Interviewer: The starting design is a nanobody against a DUF1871 domain-containing protein from Burkholderiaceae.

Target: MKRAFIGLDLEVKKVLLKEWDPIGVGASPEADDEYNSYVQGISRMLREEKTVDELYSYLRWIEVEHIGLDGDELHTRTVAHRLMNLDKATR

Nanobody: QVQLQESGGGLVQPGGSLRLSCAASGSLSEFNLVGWYRQAPGKQRELVAAITKSGRTAYADSVKGRFTISRDNAKNTVYLQMNSLKPEDTAVYYCTALDTKELEMYWGQGTQVTVSS

The predicted pose of the binder on its target:
Amino acid sequence: MKRAFIGLDLEVKKVLLKEWDPIGVGASPEADDEYNSYVQGISRMLREEKTVDELYSYLRWIEVEHIGLDGDELHTRTVAHRLMNLDKATR
Amino acid sequence: QVQLQESGGGLVQPGGSLRLSCAASGSLSEFNLVGWYRQAPGKQRELVAAITKSGRTAYADSVKGRFTISRDNAKNTVYLQMNSLKPEDTAVYYCTALDTKELEMYWGQGTQVTVSS
């Protein structure tokens, strides 16, 4: 059973799936949960007021270690800033 | 808690080389990502190079082909070999380590690299 996200977790999931999406799973219904395992860690980083550099490094780690991609450094930095803005909006 | 200590910075001419070292007080094998950030005056910090627990590496586009990150687990040390240095590489270089279990990132105090004629 897939976990339903709400609040900040839901907004983080949306950004990861729609804006980050380093694998390119896009609108595939079967891959809707592709990034779910990272949502709670990112939400915790946002609630704990981690820096954008910490968040960027976490995203880069996922891209390099788990996905096996060199990544798009500008794109991923933009996503990190986007995620940081979610925290400010939901406080 | 881990402490990171950089060494190897200094003044070098364009086209020269430097090797930065980062010694950790704790085991480097416990960190999911170890690497180097740099910050030039008036600019944001940028991730220069990183190496994962499994040995996979990533580099900023501006340093690919010139910089090489490596790790020596026996010495508990990470290195950044910087070749073909350019004035644009002038910055304070910070060693970093990310613990994804605790969601903590550790920083060294930084070492100055200056590339100038």

How does it sit?

Designer: Across a mostly helical surface. CDR1 meets target Trp61, CDR2 meets Val64 and Glu65, and CDR3 covers Met45 and Tyr58, while the framework reaches Asp53. Numbering is sequential along each chain. Every structure and outcome here is computed, not measured.

Interviewer: The start is our first reference. Binder Leu33 touches target Ser57 and Trp61; Leu103 touches target Gly41, Arg44, Met45, Lys50 and Tyr58. Gain, loss or no change from L33K+L103K?

Designer: A large predicted loss, with no reliable pose. Charges probably suit these packed positions poorly.

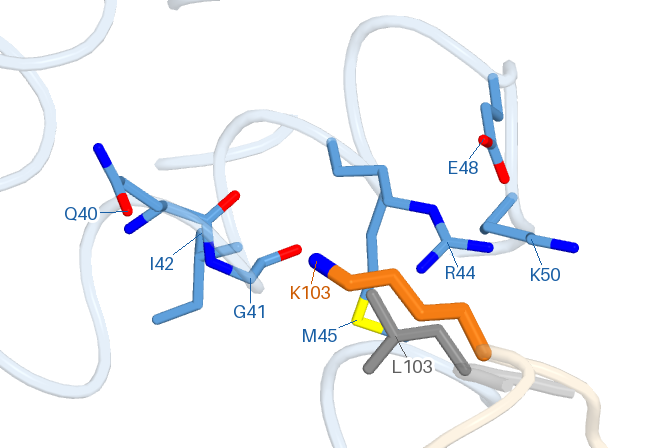
L103K overlaid on the reference pose near Arg44 and Met45, with the old side chain gray, the new orange and target residues blue. The close-ups each come from a single predicted structure, whose polar contacts are dashed; the text goes by what most predictions agree on, which may be fewer bonds.

Interviewer: At those same leucines, is L33I+L103E likely to strengthen binding?

Designer: No, it probably weakens it greatly. No dependable pose emerges. Isoleucine is conservative, so I suspect glutamate against target Met45 and Tyr58.

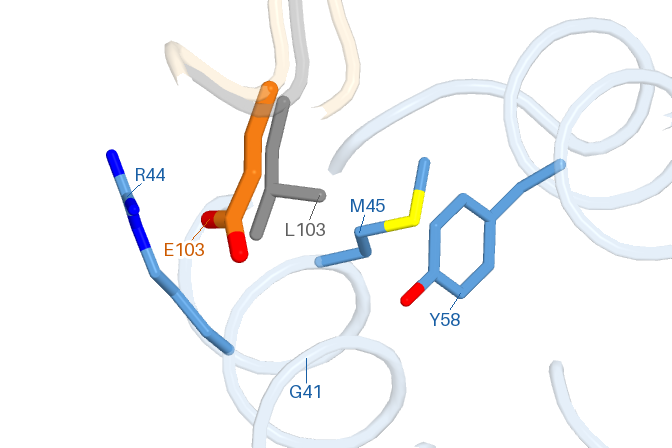
L103E overlaid on the reference pose near Met45 and Tyr58.

Interviewer: Binder Ser54 hydrogen-bonds to target Glu65; Ala58 grazes target Arg60, Val64 and Asp70. Is S54Y+A58Y enhancing, neutral or detrimental?

Designer: Strongly detrimental, by prediction. The placement becomes uncertain, perhaps because the rings crowd CDR2.

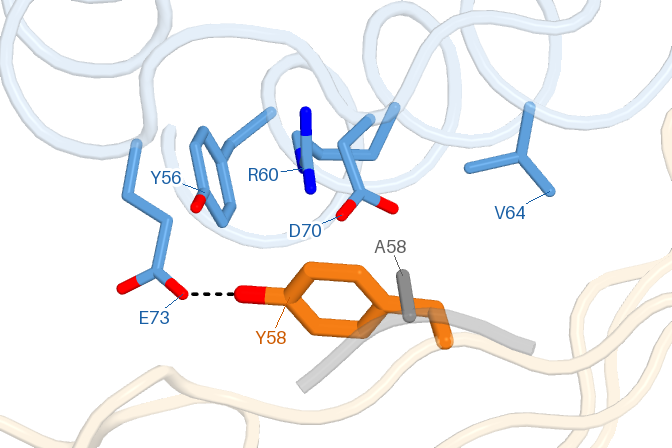
A58Y near target Arg60, Val64 and Asp70.

Interviewer: Binder Thr57 brushes target Val64, Leu98 touches target Ser57 and Tyr58, and Thr100 target Tyr58 and Trp61. With T57L+L98S+T100R, does binding go down?

Designer: Yes, predicted binding drops sharply, without a credible pose. Serine and arginine may spoil packing against the aromatics.

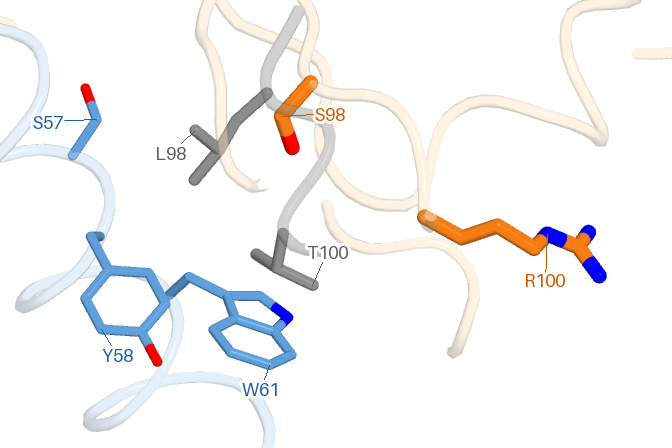
T100R+L98S overlaid on the reference pose near Tyr58 and Trp61.

Interviewer: Binder Asn32 contacts target Trp61, Arg56 rests on target Val64, and Glu102's backbone bonds to target Arg44. Claim: N32D+R56K+E102D beats the reference. Agree?

Designer: Disagree; it's predicted about equal. These similar side chains preserve the contacts, and Lys56 adds a hydrogen bond to target Glu65's backbone.

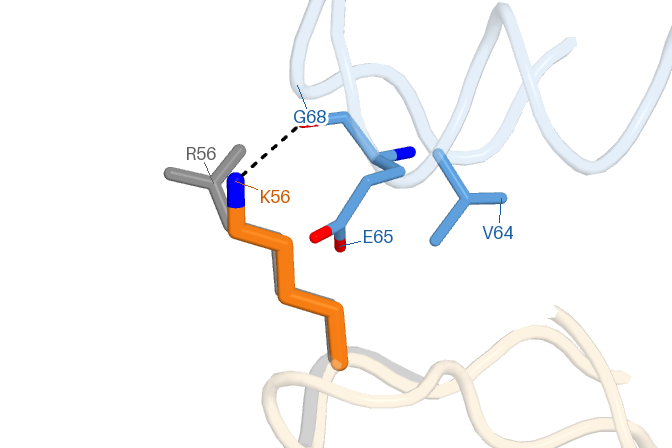
R56K near target Val64 and Glu65.

Interviewer: Again replacing binder Asn32, Arg56 and Leu98, with those same contacts: gain, loss or no change from N32Q+R56D+L98V?

Designer: A large computed loss, and no trustworthy pose. Aspartate may repel target Glu65, and valine may fall short of target Tyr58.

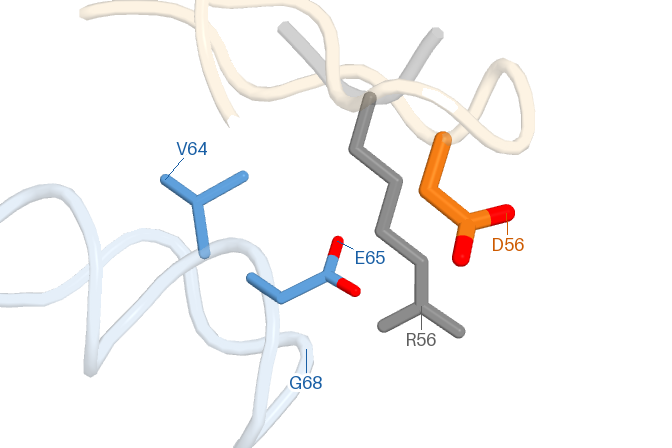
R56D near target Val64 and Glu65.

Interviewer: Binder Met105 lies on target Glu54 and Ser57, Ser54 on target Glu65, and Leu103 around target Met45. Is S54Y+L103E+M105H likely to strengthen binding?

Designer: No, it probably weakens it severely; the pose is unresolved. Two substitutions recur from earlier losses, so histidine's role is unclear.

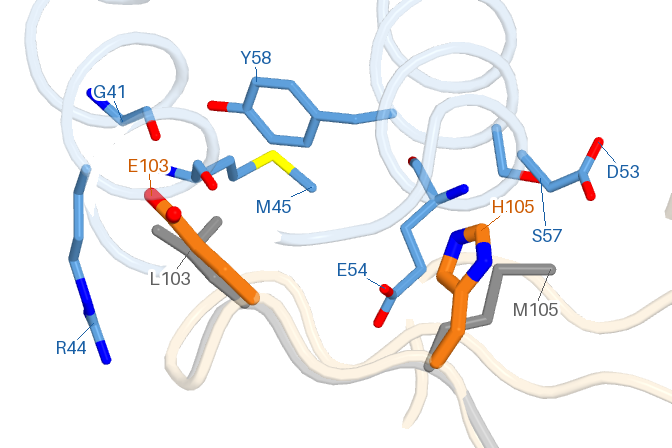
L103E+M105H overlaid on the reference pose near Met45, Glu54 and Tyr58.

Interviewer: Binder Arg56 and Ala58 border target Val64, and Met105 meets target Glu54. How would you classify R56K+A58L+M105F?

Designer: Enhancing, in the prediction, so it becomes the reference. Leu58 packs against target Arg60 and Val64, and Phe105 against target Met45, Lys50 and Glu54. Lys56 bonds to target Glu65's backbone and binder Trp107 to target Glu54, though Leu98 leaves target Ser57. Since R56K appeared in a neutral trial, fuller hydrophobic packing is the likelier explanation.

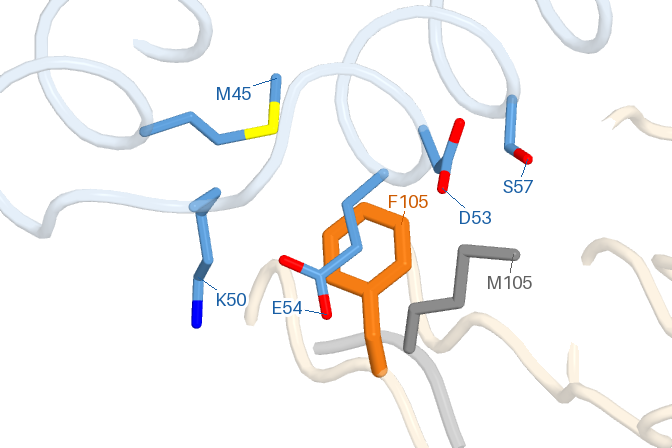
M105F near target Met45, Lys50 and Glu54.

Interviewer: Binder Asn32 rests on target Trp61 and bonds to it through the backbone; Lys53 has no stable partner. If I introduce N32D+K53S, does binding go down?

Designer: No, predicted binding goes up, and this is the new reference. Asp32 keeps those contacts and Ser53 only skims target Glu65, so contacts don't explain the gain.

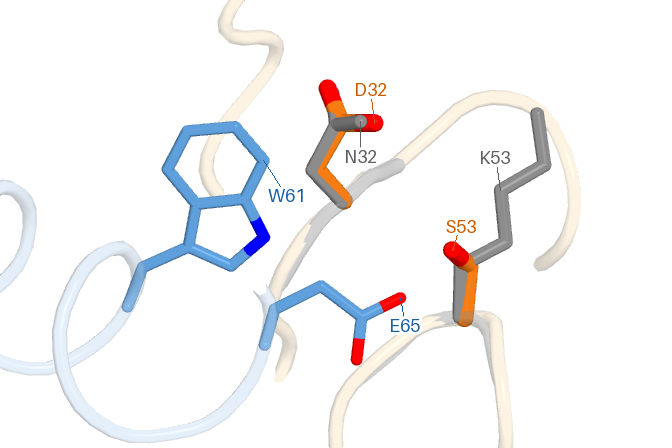
N32D+K53S near target Trp61 and Glu65.

Interviewer: Binder Ser54 bonds to target Glu65, Thr100 touches target Tyr58 and Trp61, and Leu103 covers the Met45 patch. Claim: S54F+T100I+L103T binds better. Agree?

Designer: Disagree; it's predicted far worse. Ile100 keeps its partners, but Phe54 trades the hydrogen bond for packing. Thr103 bonds to target Arg44 yet loses Gly41 and Tyr58, and binder Glu102 loses its backbone bond. The new contacts apparently cannot compensate.

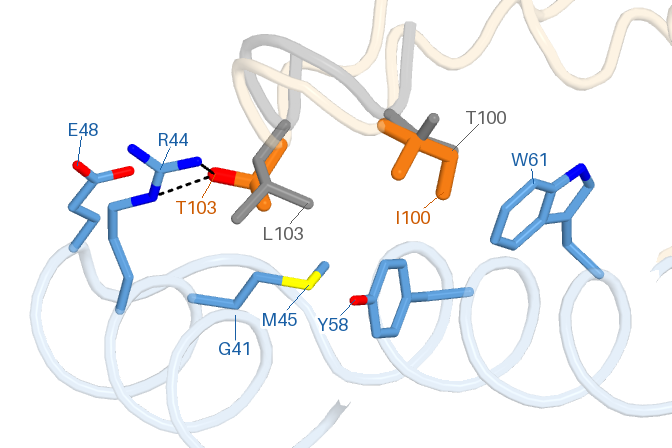
L103T+T100I near target Arg44, Met45, Tyr58 and Trp61.

Interviewer: Binder Asp32 and Thr100 both touch target Trp61; Leu58 touches target Arg60 and Val64. Gain, loss or no change from D32G+L58Y+T100N?

Designer: A heavy predicted loss, with no settled pose. Glycine could loosen CDR1 and tyrosine fit poorly, but neither is isolated.

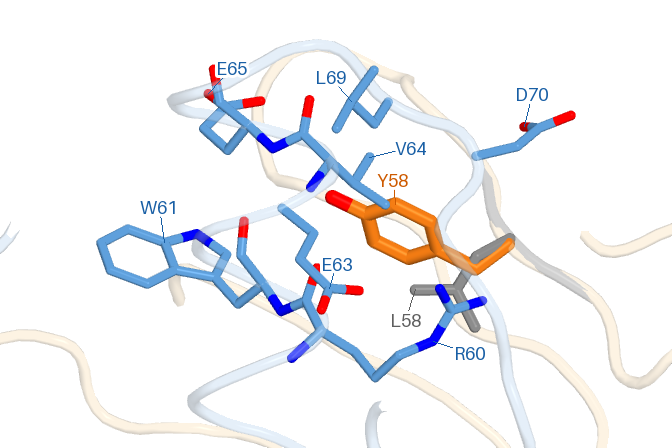
L58Y overlaid on the reference pose near Arg60 and Val64.

Interviewer: Binder Glu30 and Val34 lack steady contacts, while Thr100 meets target Tyr58 and Trp61. Is E30I+V34M+T100A likely to strengthen binding?

Designer: Yes, likely, and it becomes the reference. Ala100 touches only target Trp61, which binder Thr52 and Leu98 now also reach; binder Arg45 loses packing on target Asp53. Alanine may let the loops close around the indole, though Ile30 and Met34, still without contacts, could help indirectly.

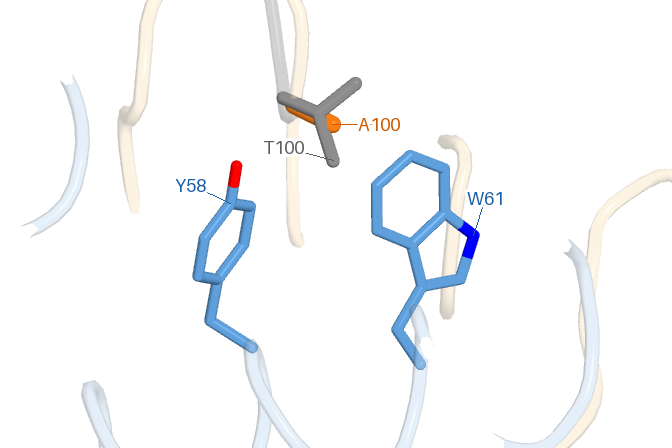
T100A near target Tyr58 and Trp61.

Interviewer: Binder Lys56 contacts target Val64 and Glu65; Leu98 lies against target Tyr58 and Trp61. Is K56R+L98R enhancing, neutral or detrimental?

Designer: Highly detrimental, as modelled, with no convincing pose. The start already had Arg56, so a charge at 98 is the stronger suspect.

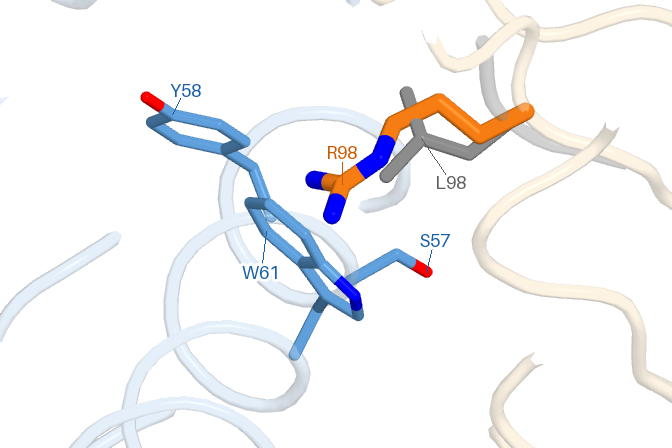
L98R overlaid on the reference pose near Tyr58 and Trp61.

Interviewer: Binder Ser29 and Lys101 have no lasting contacts, and Glu104 grazes target Arg44 and Lys50. With S29I+K101E+E104D, does binding go down?

Designer: No, predicted binding holds steady, and the reference stays. No new side chain engages the target, which probably explains the tolerance, although Leu103 regains a backbone bond to target Lys50.

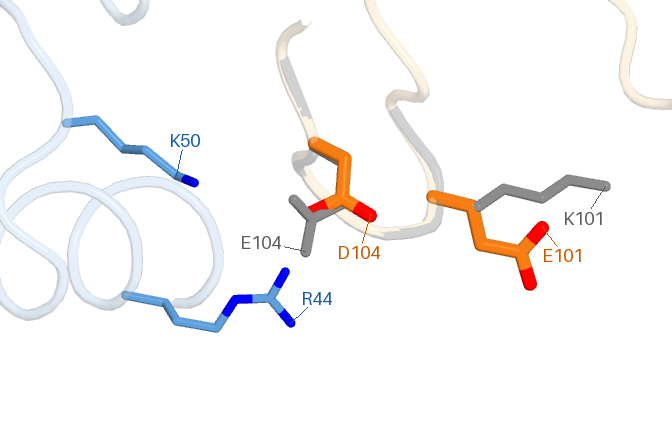
E104D+K101E near target Arg44 and Lys50.

Interviewer: Binder Ser53 skims target Glu65, Leu58 packs against target Arg60 and Val64, and Glu104 remains peripheral. Claim: S53T+L58Y+E104D binds better. Agree?

Designer: Disagree; it's predicted worse. Tyr58 on the binder bonds to target Tyr56 and keeps Arg60 but loses Val64. Thr53 and Asp104 lack steady contacts, and Thr52 leaves target Trp61. That lost packing may outweigh gains by binder Leu47 and Leu103.

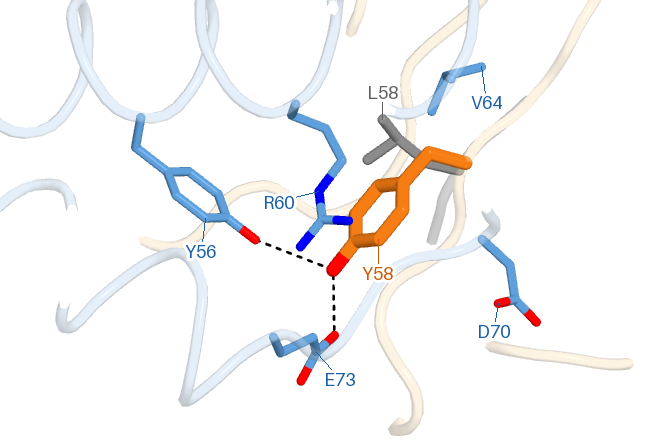
L58Y near target Tyr56, Arg60 and Val64.

Interviewer: Binder Thr52 touches target Trp61 and bonds to Glu65; Phe105 covers target Met45, Lys50 and Glu54. Gain, loss or no change from T52E+F105E?

Designer: A large predicted loss, without a reliable pose. Both glutamates would face target glutamates, so repulsion is plausible.

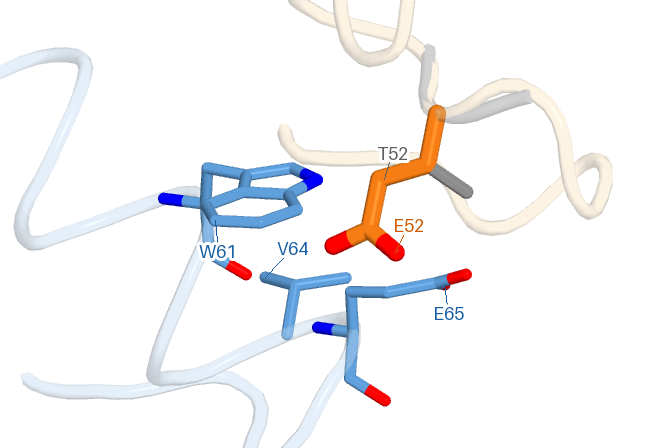
T52E overlaid on the reference pose near Trp61 and Glu65.

Interviewer: Binder Lys56 meets target Val64 and Glu65; Glu102's backbone bonds to target Arg44. Is K56R+E102D likely to strengthen binding?

Designer: No, probably neutral, so the reference stays. Arg56 keeps target Val64 and forms a salt bridge with Glu65, Asp102 keeps the backbone bond, and Leu103 bonds to target Lys50. Either basic residue seems adequate at 56, further implicating L98R earlier.

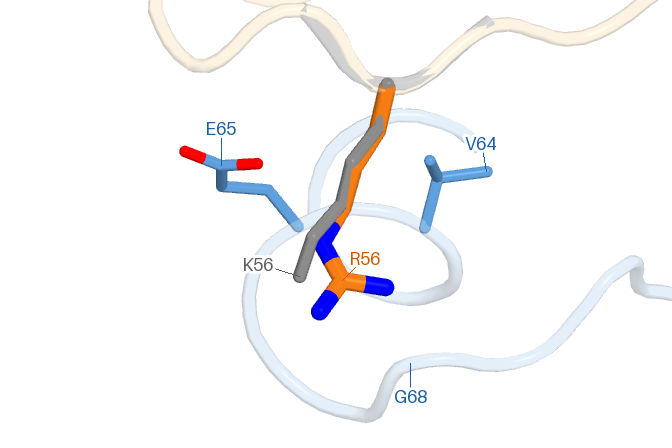
K56R near target Val64 and Glu65.

Interviewer: Which design is best overall?

Designer: The one carrying E30I+N32D+V34M+K53S+R56K+A58L+T100A+M105F. It is predicted to bind far better than the start, with a confident interface.

Final sequence: QVQLQESGGGLVQPGGSLRLSCAASGSLSIFDLMGWYRQAPGKQRELVAAITSSGKTLYADSVKGRFTISRDNAKNTVYLQMNSLKPEDTAVYYCTALDAKELEFYWGQGTQVTVSS

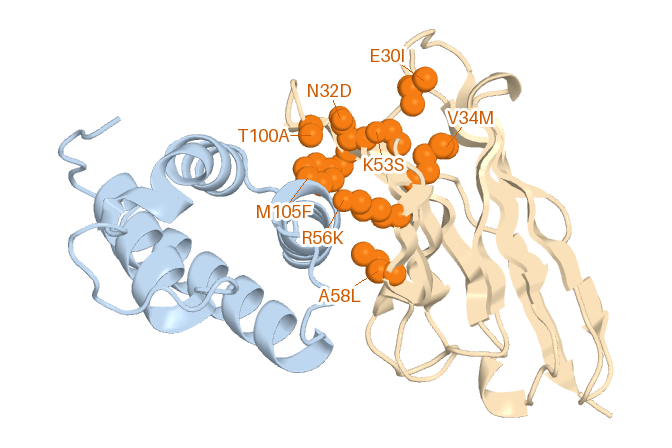
The final complex, target pale blue and binder pale orange, with changed side chains as orange spheres.

Interviewer: What does this target want from a binder?

Designer: The predictions favor hydrophobic cover: Leu103 and Phe105 over target Met45, Leu33 and Leu98 with a small Ala100 around target Trp61, and Leu58 against target Arg60 and Val64. Target Glu65 suits small hydroxyl side chains at binder 52 and 54, with lysine or arginine at 56. Framework Tyr37, Arg45 and Trp107 hold target Asp53 throughout the improvements.

They disfavor charges at binder 98, 103 and 105, acids at 52 and 56, aromatics at 54 and tyrosine at 58. Because substitutions always came in groups, each preference is an inference.